# Fitting a minibinder to a HEAT repeat protein

A tyrosine sits on one of the target's helices, among methionines, leucines and a phenylalanine, offering both a ring to lean against and a hydroxyl for hydrogen bonding. The target is a HEAT repeat domain-containing protein from Nitrospirota, and its partner here is a 76-residue minibinder. Every structure and binding effect below is a computer prediction, with nothing measured.

Target sequence: MQDEEMKAMLIEYMGRGFLDNIIALFRQDASVYPFIADMLGDESIHVRLGTVALVEELVKDHGQELRAAVPGLIGLLKHENPTIRGDAASVLGTIRDPSAQKALTASLEDAHPGVREAAREALADIG

Starting binder: MTMQEALEEAAREIARRVPGARVLSAKYIGNLAVLRFQRGDRTIRSIRLVDERDDFEEKVEFLEEVVEGVVRRLEQ

Modelled complex:
């Protein structure tokens, strides 16, 4: 579900500091989980940090729903910004879905050492 | 009347005003008014943050603005 308005508003509200409101939404609406990758891919560090915090909350009791975000997060492993590639690897490790293992293994050869380290850690978390 | 009930009524109003529109969901969660509609092969989602500082009447008035915006999008 790729609603551009929904994506834009989630990104705006995260950037404005409404993390708790977004957590409440994600706990009750599984259809929004694919937007996690859009939020983690945003240019604003504020939005990206809030998205990491969102995933860290959701994994406590919504780990199965988080698997819907994995394909988009795998796509972020090819992002031009190495910070975003590293963040994606770390979030994939937090989610611990084995379907990310092949893509994370490829990230062990990333040009950026921070991404290589994040990929190693994520693969260790997945196990 | 709750905000969830007010949002459900807003969704019904949208469906009454736009022939062929069907309500898929209306959820008031975390001060977010979240609406989903189907019209033909189009799916429209709306998410609007309602100011928690507003009183109930002000929040419902804001939902009227949400109704107008969604109707416009569905008629396009």
């Amino acid at each position: 579900m790729q609603d551009e308005e929904m994506k834009a508003m989630l990104i705006e509200y995260m950037g404005r500091g409404f993390l708790d409101n977004i957590i409440a939404l994600f706990r009750q609406d599984a259809s929004v989980y694919p937007f996690i990758a859009d939020m983690l891919g945003d240019e604003s560090i504020h939005v990206r940090l809030g998205t990491v915090a969102l995933v860290e909350e959701l994994v406590k009791d919504h780990g199965q729903e988080l698997r819907a975000a994995v394909p988009g997060l795998i796509g972020l492993l090819k992002h031009e910004n190495p910070t975003i590639r590293g963040d994606a690897a770390s979030v994939l490790g937090t989610i611990r879905d084995p379907s990310a293992q092949k893509a994370l293994t490829a990230s062990l050869e990333d040009a950026h050492p921070g991404v290589r380290e994040a990929a190693r850690e994520a693969l260790a978390d997945i196990g | 009347m709750t905000m969830q009930e007010a949002l459900e009524e807003a969704a019904r109003e949208i469906a009454r005003r736009v022939p062929g529109a069907r309500v898929l969901s209306a959820k008031y969660i975390g001060n977010l008014a979240v609406l989903r509609f189907q019209r033909g092969d189009r799916t429209i989602r709306s998410i609007r943050l309602v100011d928690e500082r507003d009183d109930f009447e002000e929040k419902v008035e804001f939902l009227e603005e949400v109704v107008e915006g969604v109707v416009r999008r569905l008629e396009q």

That tyrosine is Tyr13. The binder faces it and its neighbours with three strands, a loop and part of a helix. In each trial, a script mutates the template, meaning the best design so far, and the variant is compared with that template.

## Trial 1: Positions 31 and 45

Two binder residues change, asparagine 31 to isoleucine and arginine 45 to lysine. Asn31, in the loop, only grazes the target's Asn21. Arg45, on the third strand, lies against target Asp3 and Phe35, with hydrogen bonds to Ser31 and, through its backbone, Asp3.

The predicted effect is strongly negative, and the binder can no longer be placed reliably. An altered loop shape or the loss of arginine's contacts could be responsible, but this pair cannot separate them.

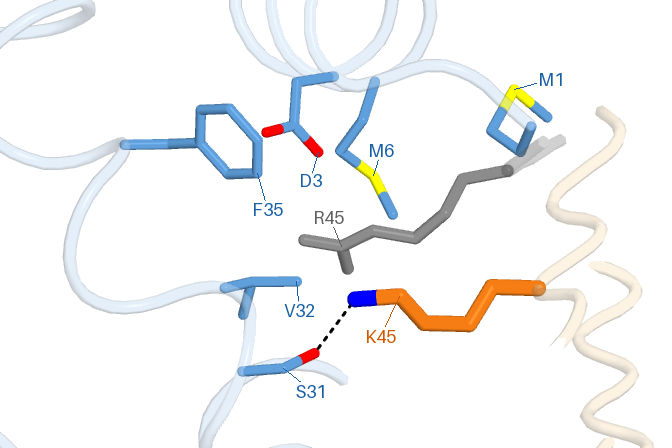
Arginine 45 to lysine near target Asp3, Ser31 and Phe35, with the old side chain gray, the new one orange and target residues blue. Here and below, any dashes link polar atoms that lie close in one sampled model; some don't hold up in repeat predictions, and the text doesn't count them.

## Trial 2: Position 29

On the binder's first strand, Ile29 nestles against target Ala24, Leu25 and Gln28. The mutation is isoleucine 29 to threonine.

It is predicted to be very harmful, leaving no dependable bound structure. Threonine keeps the branched shape but is shorter and more polar, so it probably covers this largely nonpolar patch poorly.

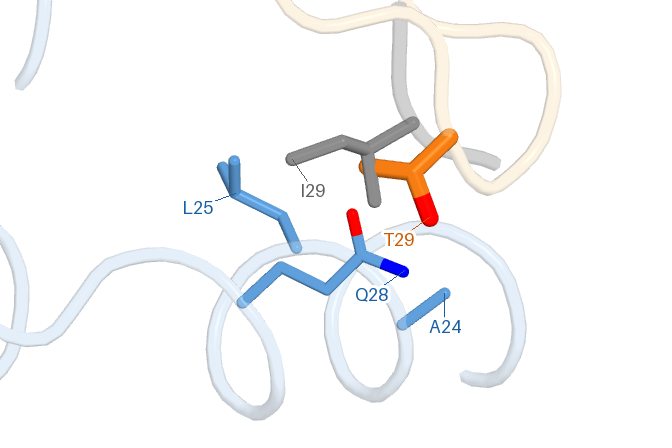
Isoleucine 29 to threonine, beside target Ala24, Leu25 and Gln28.

## Trial 3: Position 30

This trial changes glycine 30 to alanine in the binder's loop, where the glycine backbone hydrogen-bonds to target Asn21.

The predicted effect is positive, and Ala30 enters the template. The hydrogen bond survives, and the residue now also rests against Asn21. The added methyl likely buries a little more surface and may steady the loop.

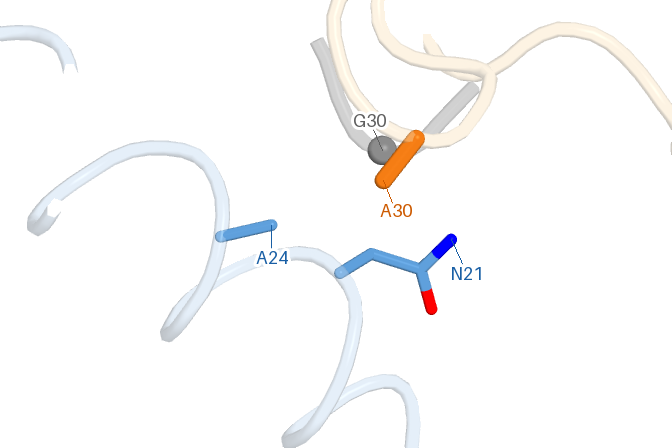
Glycine 30 to alanine, with target Asn21 and Ala24.

## Trial 4: Positions 30 and 73

The binder takes alanine 30 to tyrosine and arginine 73 to glycine. Ala30 touches target Asn21, while Arg73, on the second helix, forms a salt bridge with target Glu5.

Together they are predicted to be harmful, so the template stands. Tyr30 keeps the backbone bond and spreads over target Asp20, Asn21 and Ala24, but Gly73 makes no lasting contact. Losing the salt bridge, or loosening the helix with glycine, may outweigh anything the ring adds.

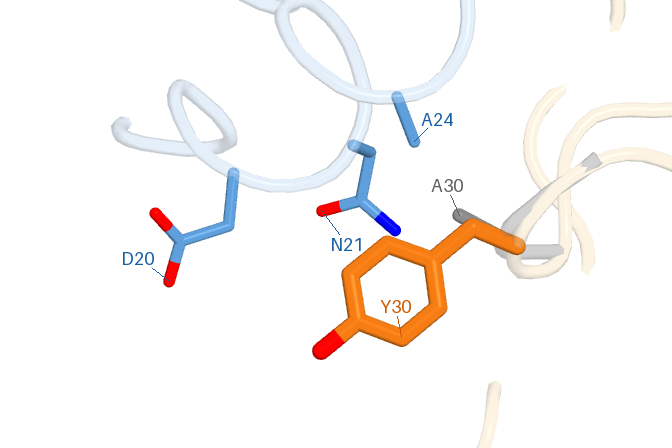
Alanine 30 to tyrosine, near target Asp20, Asn21 and Ala24.

## Trial 5: Position 29

Next comes isoleucine 29 to serine, at the binder position that covers target Ala24, Leu25 and Gln28.

The predicted effect is sharply negative, and no convincing complex forms. As with threonine, a small polar side chain seems unable to replace isoleucine's hydrocarbon bulk.

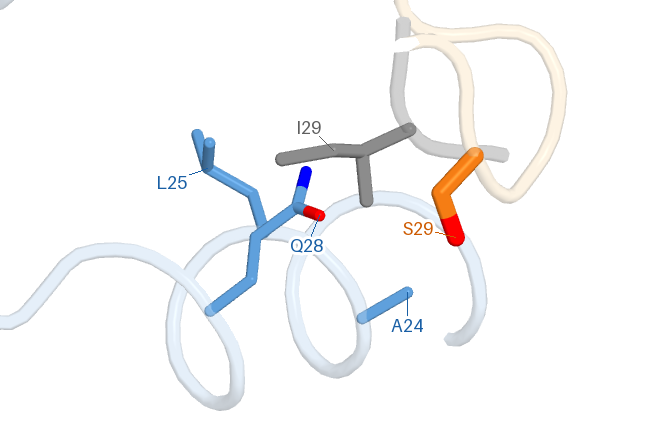
Isoleucine 29 to serine, facing target Ala24, Leu25 and Gln28.

## Trial 6: Positions 42 and 45

The binder's third strand receives arginine 42 to threonine and arginine 45 to threonine. Arg42 has no regular target partner. In this template, Arg45 makes a salt bridge with target Asp3, hydrogen-bonds to Ser31 and touches Phe35.

The pair is predicted to be harmless but no better, and is not kept. Thr45 hydrogen-bonds to target Asp3 and touches Met6. Binder Arg36 picks up target Asp29 and Ser31, and the backbone of binder Ile47 bonds to target Tyr13, while binder Arg73 loses its salt bridge. The gains and losses plausibly cancel.

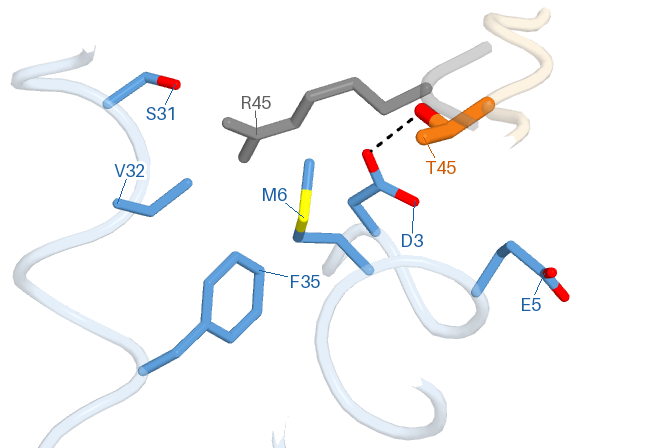
Arginine 45 to threonine, among target Asp3, Met6, Ser31 and Phe35.

## Trial 7: Position 48

Here the mutation is arginine 48 to valine. This third-strand binder residue only brushes target Glu5, Met9 and Tyr13.

The change is predicted to be very harmful. Val48 retains just a faint touch on Tyr13, and binder Arg45 shifts from target Ser31 and Phe35 toward Met6. Lost attraction to the acidic Glu5 might contribute, but the contacts hardly explain so large a drop.

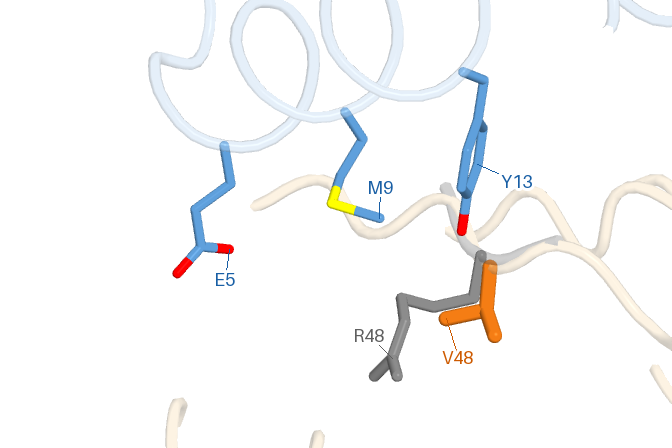
Arginine 48 to valine, with target Glu5, Met9 and Tyr13.

## Trial 8: Position 42

Arginine 42 to glycine removes a side chain from the binder's third strand that has no persistent contact with the target.

The predicted effect is strongly negative, with no trustworthy placement of the binder. Since threonine is tolerated here in trial 6, the likelier problem is glycine's flexibility weakening the strand.

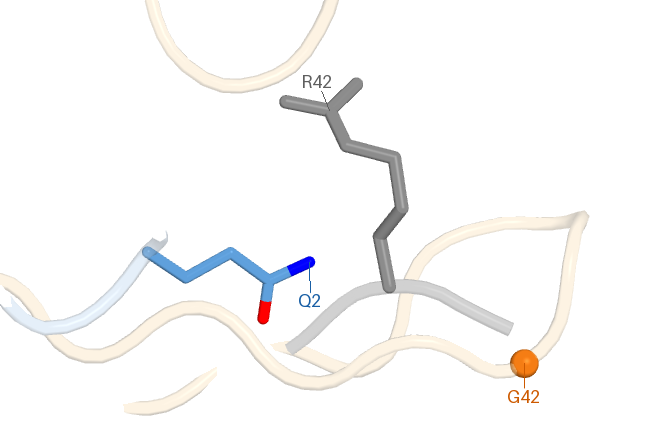
Arginine 42 to glycine, overlaid on the template's pose near target Gln2.

## Trial 9: Positions 47 and 49

This trial combines isoleucine 47 to tyrosine with leucine 49 to arginine, both on the binder's third strand. Ile47 sits against target Met6 and Met9. Leu49 meets target Tyr13 and Phe18, and its backbone hydrogen-bonds to Tyr13.

The combination is predicted to be severely harmful, and the bound arrangement becomes uncertain. A rigid ring may crowd the methionines, or a charge may suit the aromatic patch badly; either could suffice.

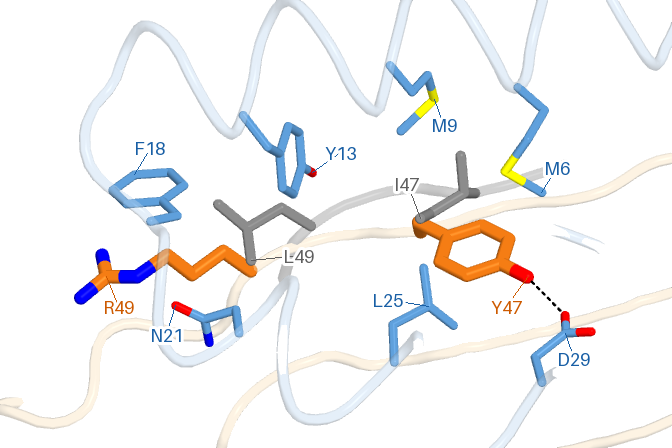
Isoleucine 47 to tyrosine and leucine 49 to arginine, near target Met6, Met9, Tyr13 and Phe18.

## Trial 10: Positions 45 and 49

Now the binder carries arginine 45 to lysine and leucine 49 to lysine. Arg45 engages target Asp3, Ser31 and Phe35, and Leu49 lies on target Tyr13 and Phe18.

The predicted effect is negative. Lys45 keeps the Asp3 salt bridge and touches target Met6, while binder Arg36 gains target Asp29 and Ser31. Lys49 preserves leucine's contacts, so the cost may come from holding a charge against nonpolar surface, though neither mutation is tested alone.

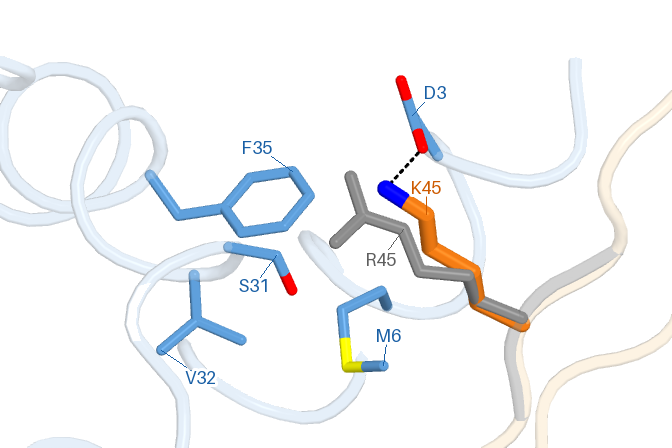
Arginine 45 to lysine, with target Asp3, Met6, Ser31 and Phe35.

## Trial 11: Position 49

Leucine 49 to phenylalanine puts an aromatic ring where the binder meets target Tyr13 and Phe18.

This is predicted to be very harmful, and no reliable complex emerges. Both side chains are hydrophobic, which suggests that shape matters: a broad, flat ring may not fit where leucine does.

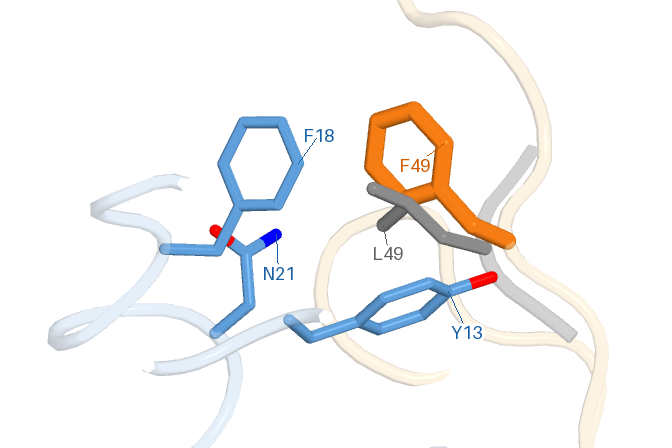
Leucine 49 to phenylalanine, beside target Tyr13, Phe18 and Asn21.

## Trial 12: Positions 30 and 46

The binder mutations are alanine 30 to leucine and serine 46 to alanine. Ala30 contacts target Asn21, and Ser46, on the third strand, skims target Glu5.

The predicted effect is neutral, and the template is unchanged. Leu30 keeps the Asn21 contacts and adds target Asp20 and Ala24, while Ala46 still skims Glu5. Extra bulk at position 30 apparently brings little, unless the second mutation masks a gain.

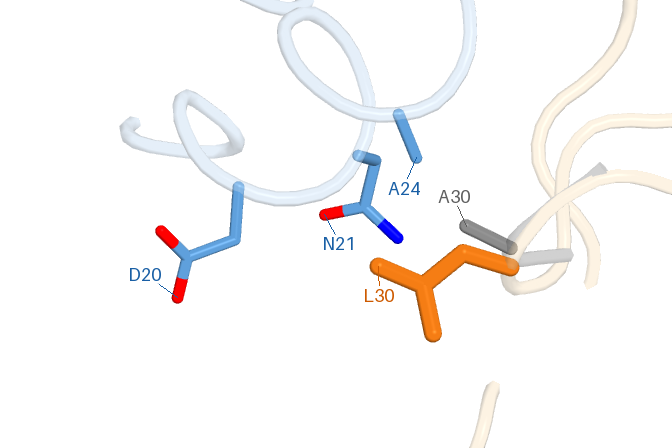
Alanine 30 to leucine, near target Asp20, Asn21 and Ala24.

## Trial 13: Position 34

On the binder's second strand, valine 34 to lysine replaces a residue that only just reaches target Leu25.

A large negative effect is predicted, with no well-defined docking. Valine's slight contact may understate its role, since it favors strands, and a long charged replacement could be hard to accommodate beside Leu25.

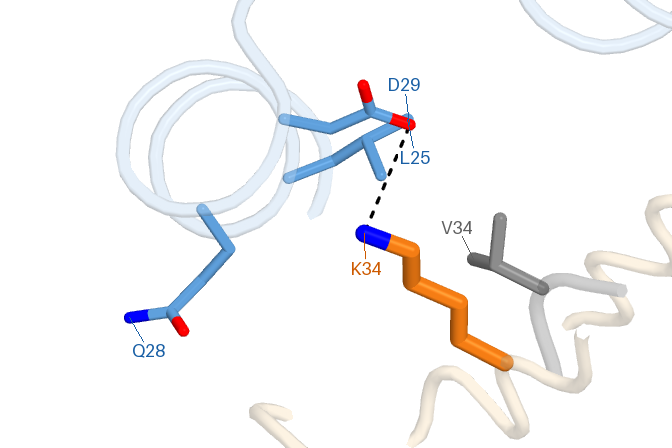
Valine 34 to lysine, with target Leu25, Gln28 and Asp29.

## Trial 14: Position 47

Binder Ile47 rests on target Met6 and Met9. This trial changes isoleucine 47 to methionine.

The mutation is predicted to be helpful and joins the template. Met47 keeps both partners and extends to target Leu10 and Tyr13. Its flexible, unbranched chain probably threads further into the hydrophobic patch.

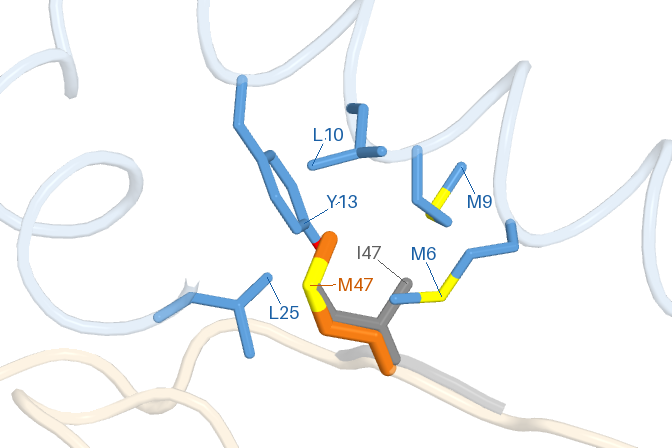
Isoleucine 47 to methionine, among target Met6, Met9, Leu10 and Tyr13.

## Trial 15: Positions 44 and 45

Neighbours on the binder's third strand change together, isoleucine 44 to leucine and arginine 45 to glutamate. Ile44 leans on target Gln2, while Arg45 pairs with target Asp3 and contacts Ser31 and Phe35.

The predicted effect is positive, and both are carried forward. Leu44 grazes Asp3, and Glu45 lies against target Met6. Binder Arg36 gains a salt bridge to target Asp29 and a hydrogen bond to Ser31, and binder Ser46 bonds to target Glu5. Removing Arg45 may make room for Arg36, as trials 6 and 10 also suggest, but the credit belongs to the pair.

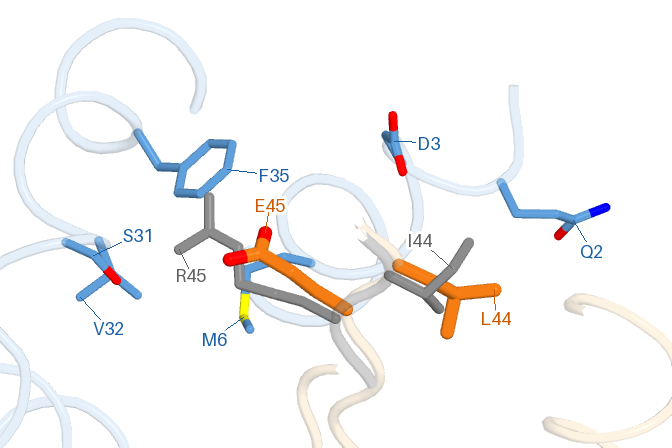
Arginine 45 to glutamate and isoleucine 44 to leucine, near target Gln2, Asp3, Met6 and Ser31.

## Trial 16: Positions 29 and 34

Isoleucine 29 to glutamate comes with valine 34 to leucine. Binder Ile29 covers target Ala24, Leu25 and Gln28, and binder Val34 now lightly touches target Met6, Leu25 and Asp29.

These are predicted to be highly harmful, leaving the binder's position unresolved. Another polar residue at 29 fits the pattern of threonine and serine, although the larger Leu34 may contribute.

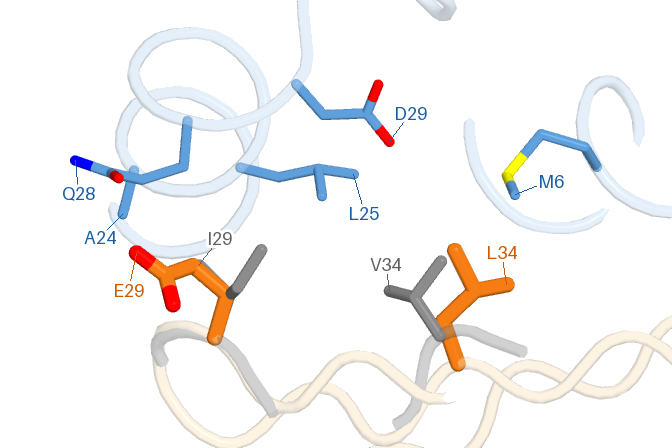
Isoleucine 29 to glutamate and valine 34 to leucine, with target Met6, Ala24, Leu25, Gln28 and Asp29.

## Trial 17: Position 36

The mutation is arginine 36 to histidine, on the binder's second strand. Arg36 holds a salt bridge to target Asp29 and a hydrogen bond to Ser31.

Its predicted effect is strongly negative. His36 manages only a hydrogen bond to Asp29. Shorter and mostly uncharged, histidine presumably lacks both the reach and the attraction of arginine.

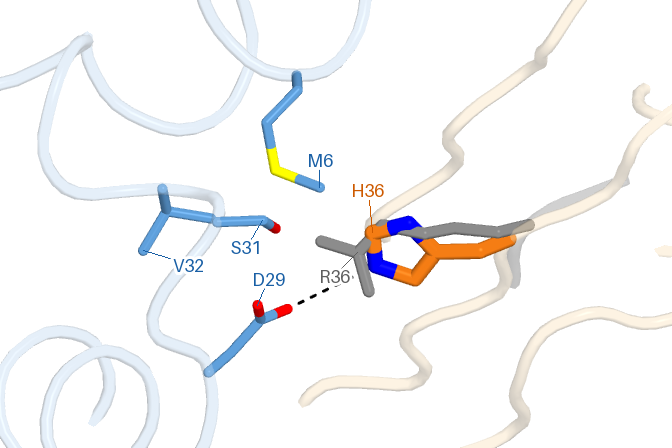
Arginine 36 to histidine, beside target Asp29 and Ser31.

## Trial 18: Position 34

Valine 34 to lysine returns on the updated template, where the binder's valine makes glancing contact with target Met6, Leu25 and Asp29.

It is predicted to be harmful, by a smaller margin than in trial 13. Lys34 touches Met6 and forms a salt bridge with Asp29, but binder Arg36 loses both target partners. Binder Ser46 also loses its bond to target Glu5, and binder Glu45 sits near the like-charged target Asp3. The new salt bridge seems to displace more than it supplies.

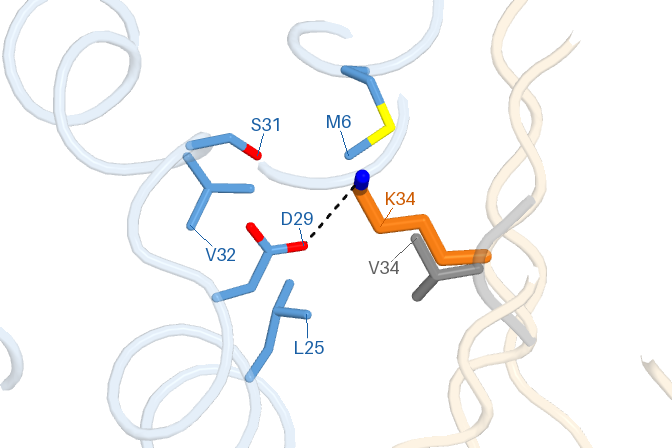
Valine 34 to lysine, near target Met6, Leu25, Asp29 and Ser31.

## The best design and what this target wants

The best design comes from trial 15 and carries glycine 30 to alanine, isoleucine 44 to leucine, arginine 45 to glutamate and isoleucine 47 to methionine. Relative to the start, their predicted effect is strongly positive, and the interface is modelled with confidence.

Final binder: MTMQEALEEAAREIARRVPGARVLSAKYIANLAVLRFQRGDRTLESMRLVDERDDFEEKVEFLEEVVEGVVRRLEQ

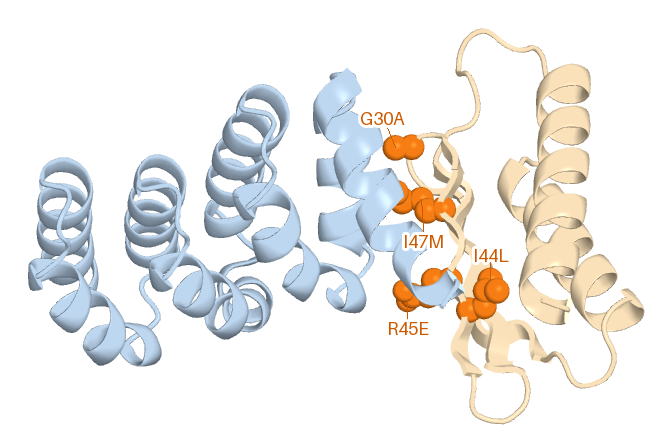
The whole final complex, with the target pale blue, the binder pale orange and side chains that differ from the start as orange spheres.

The predictions favor a closely fitted hydrophobic centre. Binder Ile29 covers target Ala24 and Leu25, flexible Met47 reaches from target Met6 to Tyr13, and Leu49 meets target Tyr13 and Phe18. Binder Leu32, never varied, also rests on Tyr13. In the binder's loop, alanine at 30 appears sufficient against target Asn21.

Around that centre, they favor a long, positive side chain at binder position 36 for target Asp29 and Ser31, a pairing that appears when position 45 gives up arginine. Binder Ser46 and Arg73 provide polar partners for target Glu5, though neither is tested alone.

The predictions argue against polar residues at binder position 29, phenylalanine and probably positive charge at 49, and lysine at 34. They also disfavor glycine at 42 and valine at 48, so even strand positions with little or no target contact need care.